Scientist: The target is a carrier domain-containing protein from Actinomycetes.

Target sequence: METDFAVASVGTTEAAVLEIVREVLARPGLGLDDDVFDNGATSLSFVLVLARINRDLHVTVSAAALAGVATPRNIAVCAGLAPADSKGA

Starting binder: NNLLEQISEDDFEPVYKVLLNILSNIDGRYGRLFQKAYEAIEEGKSKEAKELAKLLKSFFEEEKKKGGKLSRFDLKFVDAAIDFIEIYDAFAN

Predicted starting complex, target first:
């Protein structure tokens, strides 16, 4: 199914983002609704999360679009709204 | 430090691009200073990169004193850019 930004695609995006966050923070038990900054994130490690999301999901996440608490769920919402790279594939 | 164990050499350019975009959206001068610092590191000019990071920090501290309406994330990202310059310079040089 080619619905990367549909509800099912959001669930896949959530899983990918959660895994990236868990790996960068070395917190394998971190949940979808845990604030990353309460769970060991620094400003730079948060940027590393976004950079890996951009590379792995082929998007350009805008940090400005994150209006609320920096949870994996909210980050995944921003990733699902981000424009895809222009590679045309 | 867990960040140092997680970051790889393939991460530096993607992290740079995210930070450059964020800083440029806050203020174009922050973006230009950060870009020049990154370029100085690439050229092995560690002293110049450190001086540019100090200048970026001084602009940030001036903005904080004014009590401007920077977002929570805007404030964090200037700190991240300064940290990035130090980490990348240590890696590259």
């Amino acid at each position: 199914m080619e619905t990367d930004f549909a509800v099912a695609s959001v669930g896949t995006t959530e899983a990918a983002v959660l895994e990236i966050v868990r790996e960068v923070l070395a917190r394998p038990g971190l949940g979808l609704d845990d604030d990353v900054f309460d769970n060991g994130a620094t400003s730079l490690s948060f940027v590393l999360v976004l950079a890996r999301i951009n590379r792995d999901l082929h998007v350009t996440v805008s940090a400005a679009a994150l209006a609320g608490v920096a949870t994996p769920r909210n980050i995944a919402v921003c990733a699902g709204l981000a424009p895809a790279d222009s590679k045309g594939a | 430090n867990n960040l140092l164990e997680q970051i790889s050499e393939d991460d530096f350019e993607p992290v740079y691009k995210v930070l450059l975009n964020i800083l440029s959206n806050i203020d174009g001068r922050y973006g230009r200073l950060f870009q020049k610092a990154y370029e100085a590191i690439e050229e092995g000019k560690s002293k110049e990169a450190k001086e540019l990071a100090k200048l970026l920090k001084s602009f940030f501290e001036e903005e904080k004193k004014k009590g401007g309406k920077l977002s929570r994330f805007d404030l964090k990202f200037v700190d991240a850019a300064i940290d990035f310059i130090e980490i990348y310079d240590a890696f590259a040089n």

Colleague: The structures and binding changes here are computed predictions, not observations.

Scientist: What happens with the binder mutations Gln6Ala, Val18Ala, Leu19Pro and Ile22Ala?

Colleague: Gln6 makes a backbone hydrogen bond to target Arg52, while helix 1 residues Val18, Leu19 and Ile22 together cover target Val47, Leu50, Ala51 and Ala63. Predicted binding is much weaker, with no reliable placement of the binder. The alanines probably remove hydrophobic packing, and proline may disrupt the helix.

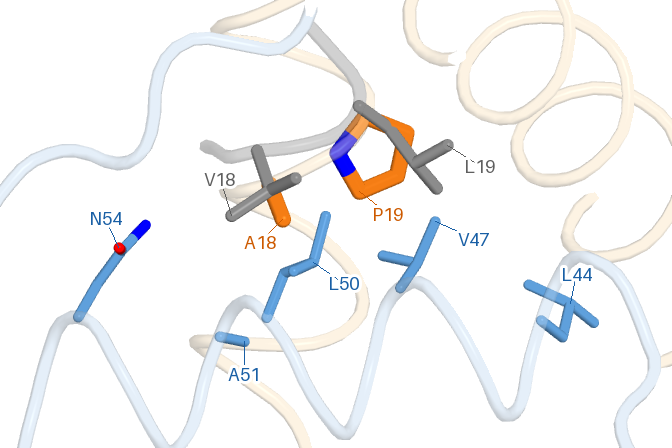
Val18Ala and Leu19Pro near target Val47, Leu50 and Ala51, with old side chains gray, new ones orange and target residues blue. The close-ups each come from a single predicted structure, whose polar contacts are dashed; the text follows the consensus of the predictions, so the two can differ.

Scientist: And Ile7Lys, Val18Ala and Phe73Leu?

Colleague: Ile7 grazes target Leu48 and Arg52, Phe73 grazes target Phe37, and Val18 covers its hydrophobic patch. Predicted affinity is lower. Leu73 reaches target Phe37 and Leu66, but Lys7 has no lasting contact and Ala18 keeps only target Ala51, perhaps being too short.

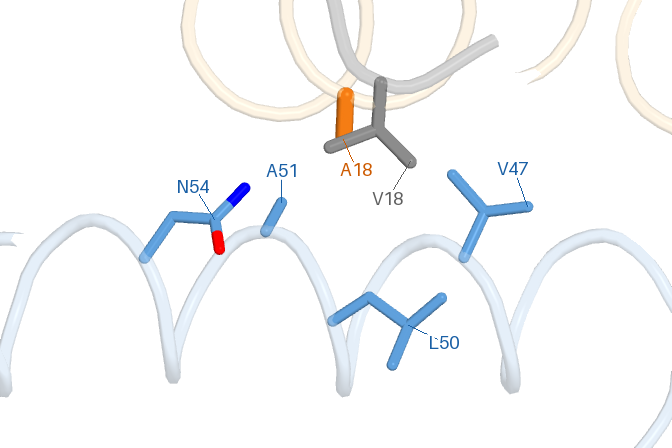
Val18Ala beside target Val47, Leu50 and Ala51.

Scientist: What about Pro14Asp, Val15Tyr and Lys76Asn?

Colleague: In helix 1, Pro14 rests on target Ala51, and Val15 on Leu48 and Ala51. Lys76, in helix 4, brushes target Ser43. The design is computed to be very unfavorable. Asn76 gains a backbone hydrogen bond to target Ser43, but Asp14 and Tyr15 largely lose target Ala51. Charge and a bulky ring may fit poorly there.

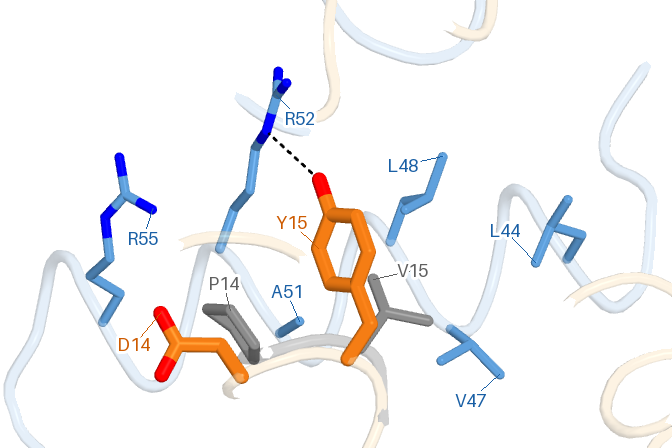
Val15Tyr and Pro14Asp near target Leu48, Ala51 and Arg55.

Scientist: How do Lys17Glu, Phe73Glu and Asp89Asn fare?

Colleague: Of the original residues, only Phe73 meets the target, lightly, at Phe37. These mutations are predicted to strengthen binding, and this becomes the working design. None of the new residues holds a contact, so contacts don't explain the gain.

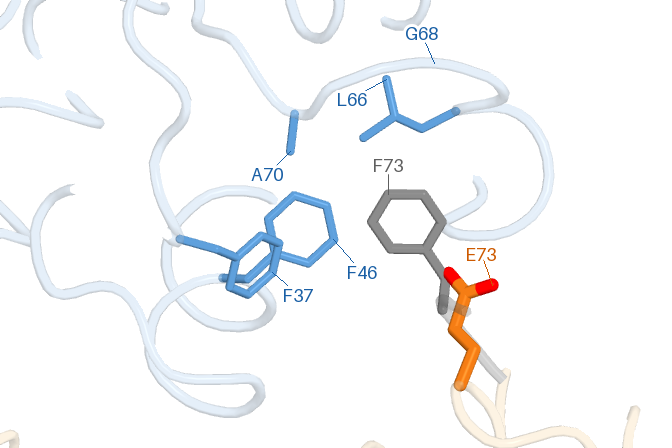
Phe73Glu near target Phe37, Phe46 and Leu66.

Scientist: On that background, what do Leu3Ile, Gln6Glu, Asp11Leu and Leu19Phe do?

Colleague: Leu3, in the N-terminal loop, lies against target Leu44 and Ser45. Gln6 meets target Val24 and Arg52, and Leu19 target Val47. Asp11 touches target Leu48 and forms salt bridges with Arg52 and Arg55. Predicted binding is weaker. Ile3 shifts toward target Leu48 and Phe19 adds Leu44, but Glu6 disengages. Leu11 cannot pair with arginine, a likely cost even though binder Asp10 now bridges to target Arg55.

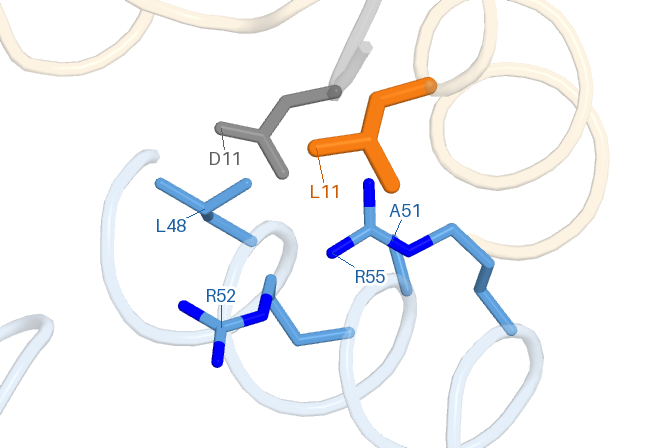
Asp11Leu beside target Leu48, Arg52 and Arg55.

Scientist: Suppose we take Val15Ala, Leu19Met and Ala80Val?

Colleague: Val15 sits on target Leu48 and Ala51, Leu19 on Val47, and Ala80, in helix 4, on target Ser43 and Leu44. Predicted affinity is far lower. Met19 and Val80 keep their partners, while Ala15 hardly reaches the target. Lost packing may contribute, as may crowding at 80.

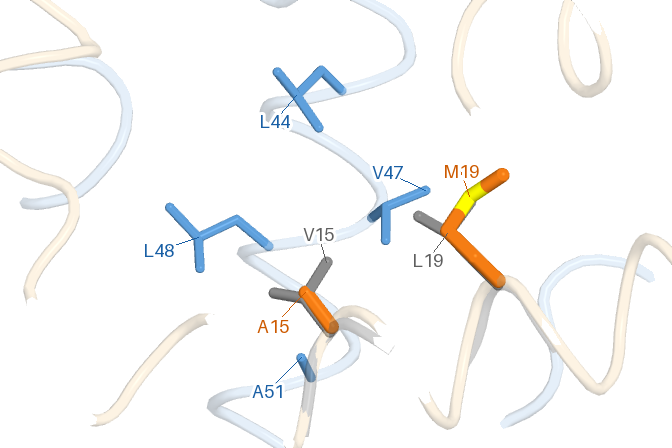
Val15Ala and Leu19Met near target Val47, Leu48 and Ala51.

Scientist: What of Asp11Asn, Phe77Gln and Ala80Leu?

Colleague: Asp11 pairs with the target's arginines, Phe77 lies on target Phe46 and Val47, and Ala80 on Ser43 and Leu44. The set is predicted to weaken binding greatly, leaving the binder's position uncertain. Losing a charge and a ring while enlarging a small residue could each matter.

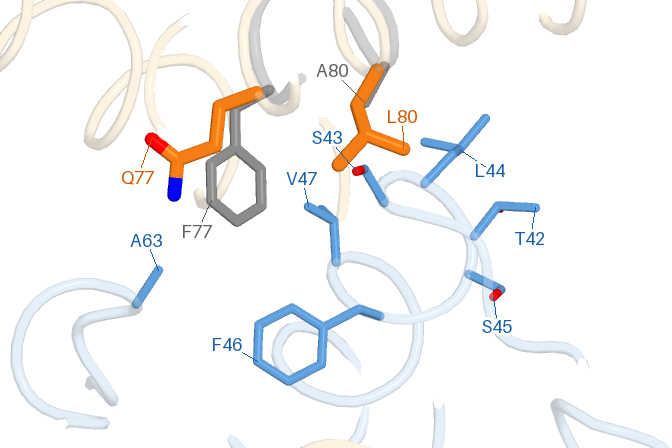
Ala80Leu and Phe77Gln, laid onto the earlier design's pose, near target Ser43, Leu44, Phe46 and Val47.

Scientist: And Leu3Val, Gln6Trp and Ile87Thr?

Colleague: Leu3 contacts target Leu44 and Ser45, Gln6 target Val24 and Arg52, and Ile87 skims target Leu44. This is computed to be unfavorable. Trp6 keeps the backbone hydrogen bond but loses target Val24, Val3 makes only glancing contact, and Thr87 none that lasts. Tryptophan may be too bulky for the loop to settle.

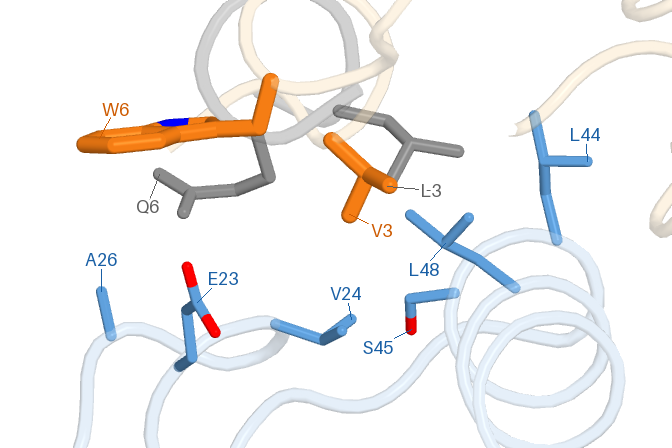
Gln6Trp and Leu3Val near target Val24, Leu44 and Ser45.

Scientist: How about Ser8Asp, Pro14Arg, Leu19Val and Phe84Trp?

Colleague: Ser8 has no regular partner. Pro14, Leu19 and Phe84 touch target Ala51, Val47 and Leu44, respectively. Predicted binding is much weaker. Asp8 stays free, and Val19 and Trp84 keep their partners. Arg14 moves onto target Arg55, where like charges may repel.

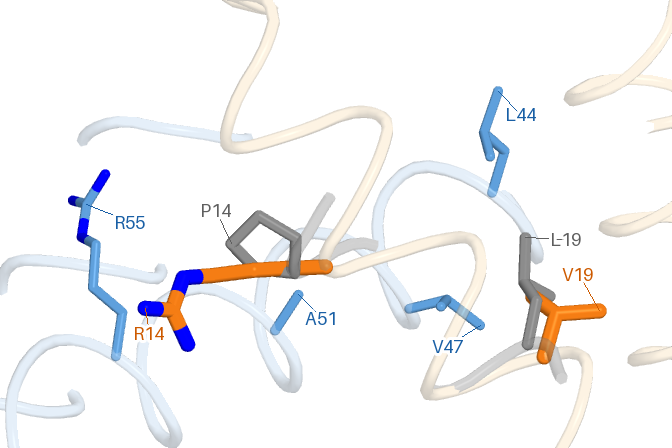
Pro14Arg and Leu19Val near target Val47, Ala51 and Arg55.

Scientist: What comes of Val18Ala, Lys76Ile and Phe77Trp?

Colleague: Val18 spans target Val47, Leu50 and Ala51, Lys76 brushes target Ser43, and Phe77 covers target Phe46 and Val47. Predicted affinity is lower. Ile76 and Trp77 both reach target Leu66, and Trp77 adds Ala63, but Ala18 nearly loses contact. Extra packing from helix 4 apparently cannot replace what helix 1 gives up.

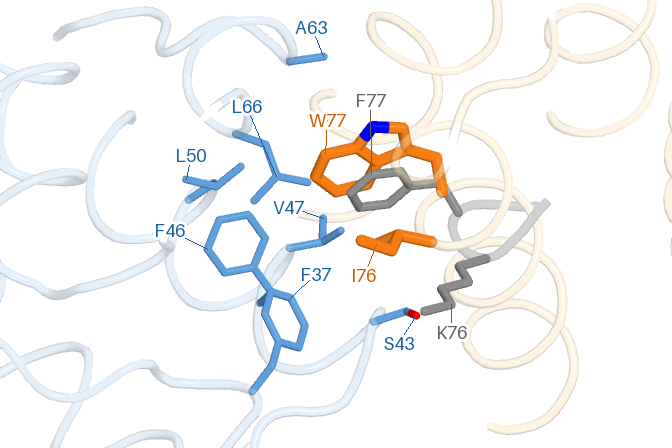
Phe77Trp and Lys76Ile near target Phe46, Ala63 and Leu66.

Scientist: And Leu3Ile, Gln6Leu, Val15Met and Phe77His?

Colleague: Leu3 and Gln6 hold the loop against target Leu44, Ser45, Val24 and Arg52. Val15 meets target Leu48 and Ala51, and Phe77 target Phe46 and Val47. Predicted binding is about the same, so the working design stays. Ile3 and Leu6 preserve the loop's contacts. Flexible Met15 adds target Leu44 and Val47, possibly offsetting His77's loss of Val47.

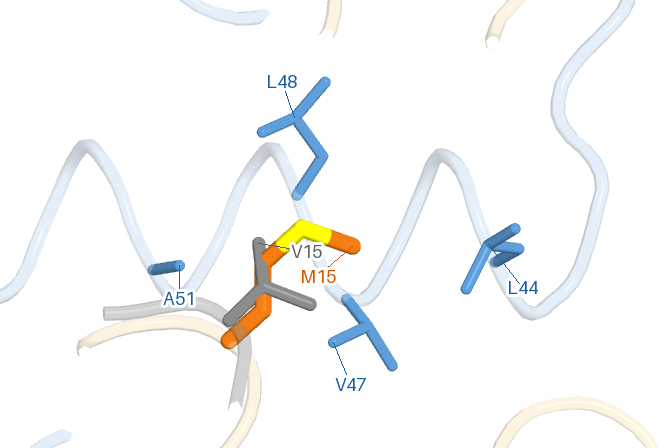
Val15Met among target Leu44, Val47, Leu48 and Ala51.

Scientist: What happens with Ser8Asn, Val18Lys, Leu19Gln and Ile87His?

Colleague: Ser8 is free and Ile87 skims target Leu44, while Val18 and Leu19 both press on target Val47. The combination is computed to be strongly unfavorable, and no dependable complex emerges. Burying charged and polar groups against that hydrophobic surface is probably costly.

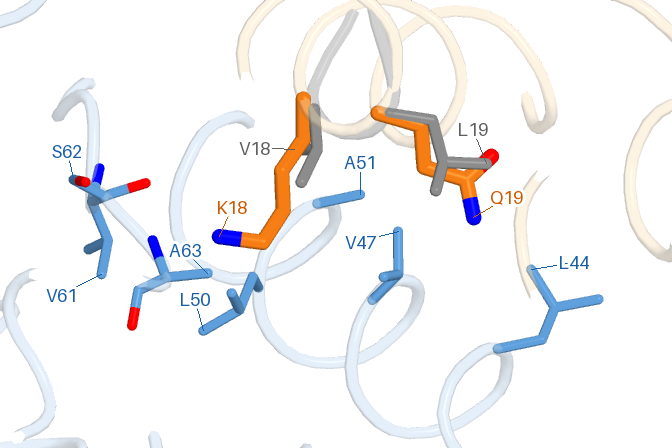
Val18Lys and Leu19Gln, laid onto the earlier design's pose, near target Val47, Leu50 and Ala51.

Scientist: What about Asn1Val, Gln6Lys and Pro14Lys?

Colleague: Asn1 grazes target Gly40, Gln6 meets target Val24 and Arg52, and Pro14 rests on target Ala51. Predicted affinity is much lower. Val1 finds target Ala26. Lys6 keeps only the backbone bond to target Arg52, and Lys14 lies against target Arg55, so both put positive charge near arginines that may repel it.

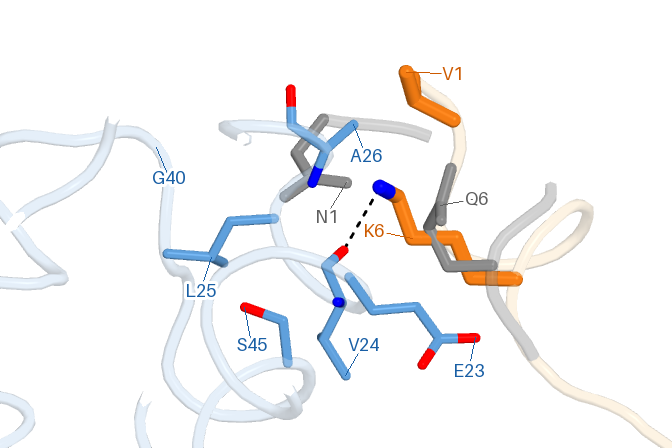
Gln6Lys and Asn1Val near target Val24, Ala26 and Gly40.

Scientist: And Asp10Gly, Val15Ala, Leu19Ala and Lys76Ser?

Colleague: Asp10 has a backbone hydrogen bond to target Arg55, Val15 and Leu19 cover target Val47, Leu48 and Ala51 between them, and Lys76 brushes target Ser43. These are predicted to weaken binding sharply. The binder shifts, Gly10 and Ser76 disengage, and both alanines only skim target Val47, probably too small to seat the helix.

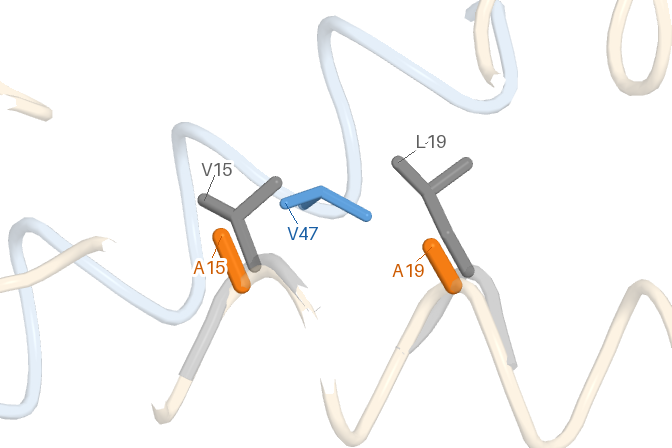
Val15Ala and Leu19Ala near target Val47, with the old binder laid onto the new pose.

Scientist: How do Ser8Thr, Asp10Lys, Leu19Val and Ile22Glu fare?

Colleague: Ser8 is free, Asp10 bonds to target Arg55, Leu19 touches target Val47, and Ile22 target Ala63. Predicted binding is far weaker. Val19 keeps its partner, while Thr8 and Lys10 only graze the arginines. Glu22 hydrogen-bonds to target Ser62 and the Ala63 backbone, but binder Pro14, Val18 and Phe77 lose packing. The polar bonds seem a poor exchange.

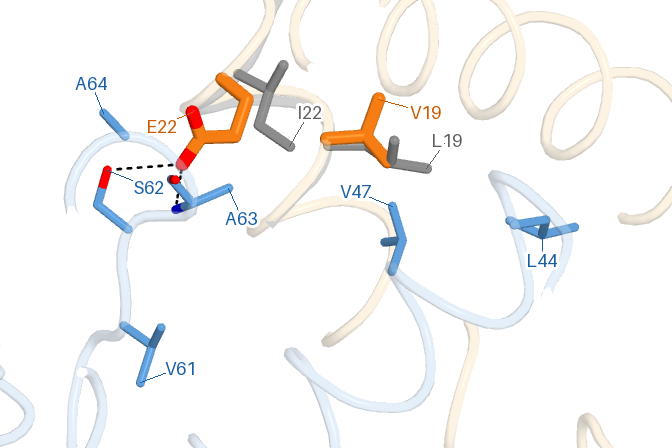
Ile22Glu and Leu19Val near target Val47, Ser62 and Ala63.

Scientist: What do Leu3Val, Asp10Glu, Pro14Gly and Ile41Val do?

Colleague: Leu3 lies on target Leu44 and Ser45, Asp10 bonds to target Arg55, and Pro14 touches target Ala51. Ile41, in helix 2, has no target partner. Predicted affinity is higher, making this the working design. Val3 keeps its contacts, while Glu10 and Gly14 touch only lightly. Binder Ile7 gains target Leu48, and binder Val15 trades target Ala51 for Val47. Helix 1 may settle better without proline, but no mutation is isolated.

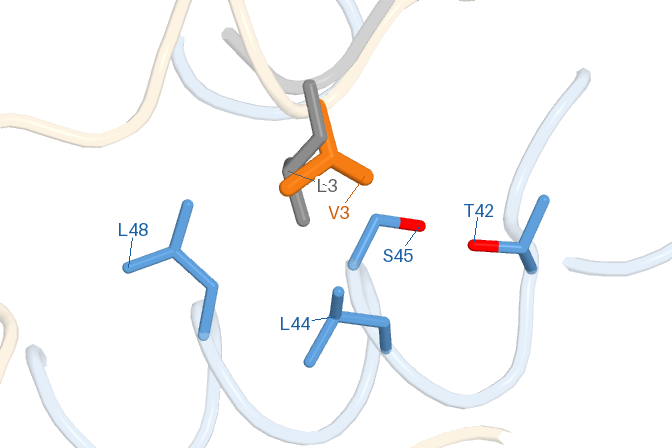
Leu3Val beside target Leu44, Ser45 and Leu48.

Scientist: From there, what about Asp11Trp, Val18Leu, Phe77Tyr and Ala80Leu?

Colleague: Asp11 pairs with the target's arginines, Val18 covers target Val47, Leu50 and Ala51, and Phe77 and Ala80 flank target Ser43. The design is computed to be highly unfavorable. The binder docks differently, with Trp11 on target Ser43, Phe46 and Val47 and Leu80 on Leu44, Val47 and Leu48. Leu18 and Tyr77 largely disengage. Added bulk and lost salt bridges probably undo the original fit.

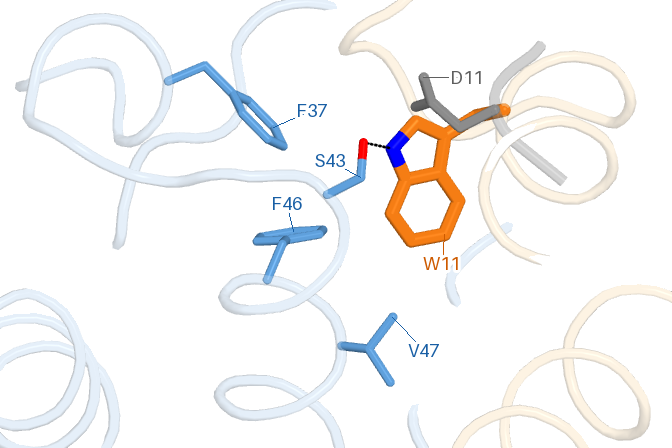
Asp11Trp near target Ser43, Phe46 and Val47, with the old binder laid onto the new pose.

Scientist: And Gln6Tyr, Val15Ala, Val18Ile and Phe84Leu?

Colleague: Gln6 meets target Val24 and Arg52, Val15 and Val18 share the patch around target Val47, and Phe84 skims target Leu44. Predicted binding is much weaker. Ile18 keeps its partners and Leu84 settles on target Leu44, but Tyr6 loses target Val24 and Ala15 scarcely makes contact. Binder Val3, Asp11 and Ile22 also lose packing, suggesting a looser fit.

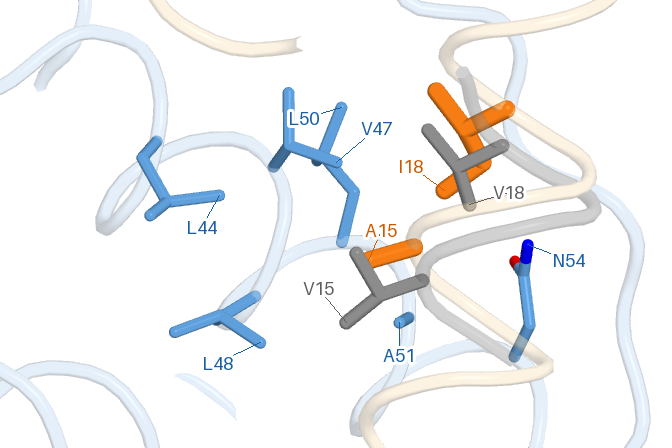
Val18Ile and Val15Ala near target Val47, Leu48, Leu50 and Ala51.

Scientist: What of Asn1Ser, Gln6Thr, Ser24Glu and Lys76Phe?

Colleague: Asn1 grazes target Leu25 and Gly40, Gln6 meets target Val24 and Arg52, binder Ser24 is free, and Lys76 brushes target Ser43. Predicted affinity is essentially unchanged, so these are not carried forward. Thr6 keeps Gln6's contacts, Ser1 bonds backbone to backbone with target Gly40, and Phe76 engages target Phe37, Thr42 and Ser43. Binder Val15 loses target Val47, perhaps canceling those additions.

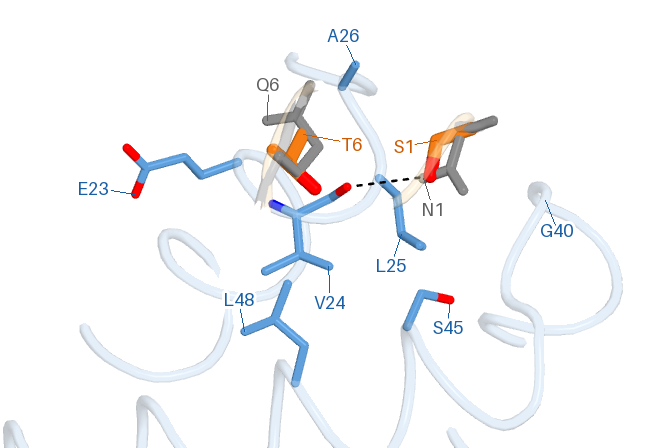
Gln6Thr and Asn1Ser near target Val24, Leu25 and Gly40.

Scientist: Which design comes out best overall?

Colleague: The one carrying Leu3Val, Asp10Glu, Pro14Gly, Lys17Glu, Ile41Val, Phe73Glu and Asp89Asn. Its predicted binding is stronger than the starting binder's, with a confidently modelled interface.

Final binder: NNVLEQISEEDFEGVYEVLLNILSNIDGRYGRLFQKAYEAVEEGKSKEAKELAKLLKSFFEEEKKKGGKLSREDLKFVDAAIDFIEIYNAFAN

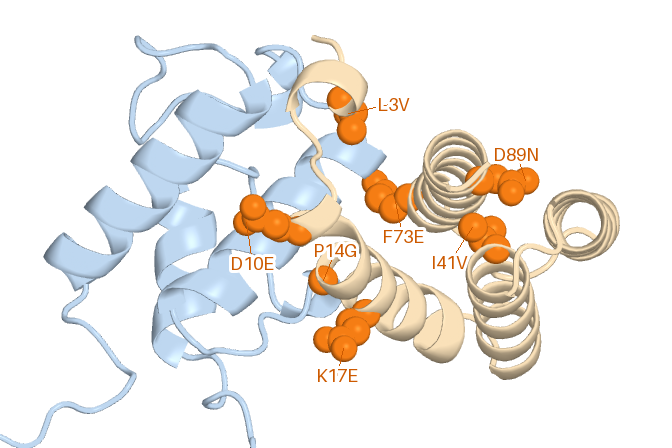
The whole final complex, with the target pale blue, the binder pale orange and side chains that differ from the start as orange spheres.

Scientist: So what does this target want from a binder?

Colleague: The predictions favor hydrophobic coverage of the target helix running from Ser43 to Arg55, though grouped mutations leave each position's role an inference. Binder Val15, Val18 and Leu19 surround target Val47, and Ile22 extends the patch to target Ala63. These suit medium aliphatic side chains, with methionine tolerated at 15. Binder position 77 suits a ring against target Phe46, and 80 a small alanine against Ser43 and Leu44.

At the edge, the predictions favor binder Asp11 paired with target Arg52 and Arg55, aliphatic residues at 3 and 7, and glutamine, leucine or threonine at 6. They disfavor alanine or polar residues at 15, 18, 19 and 22 wherever tried, bulk at 80, and charge or large rings at 6. Charge at 14 also fares poorly, as does positive charge elsewhere near the target's arginines.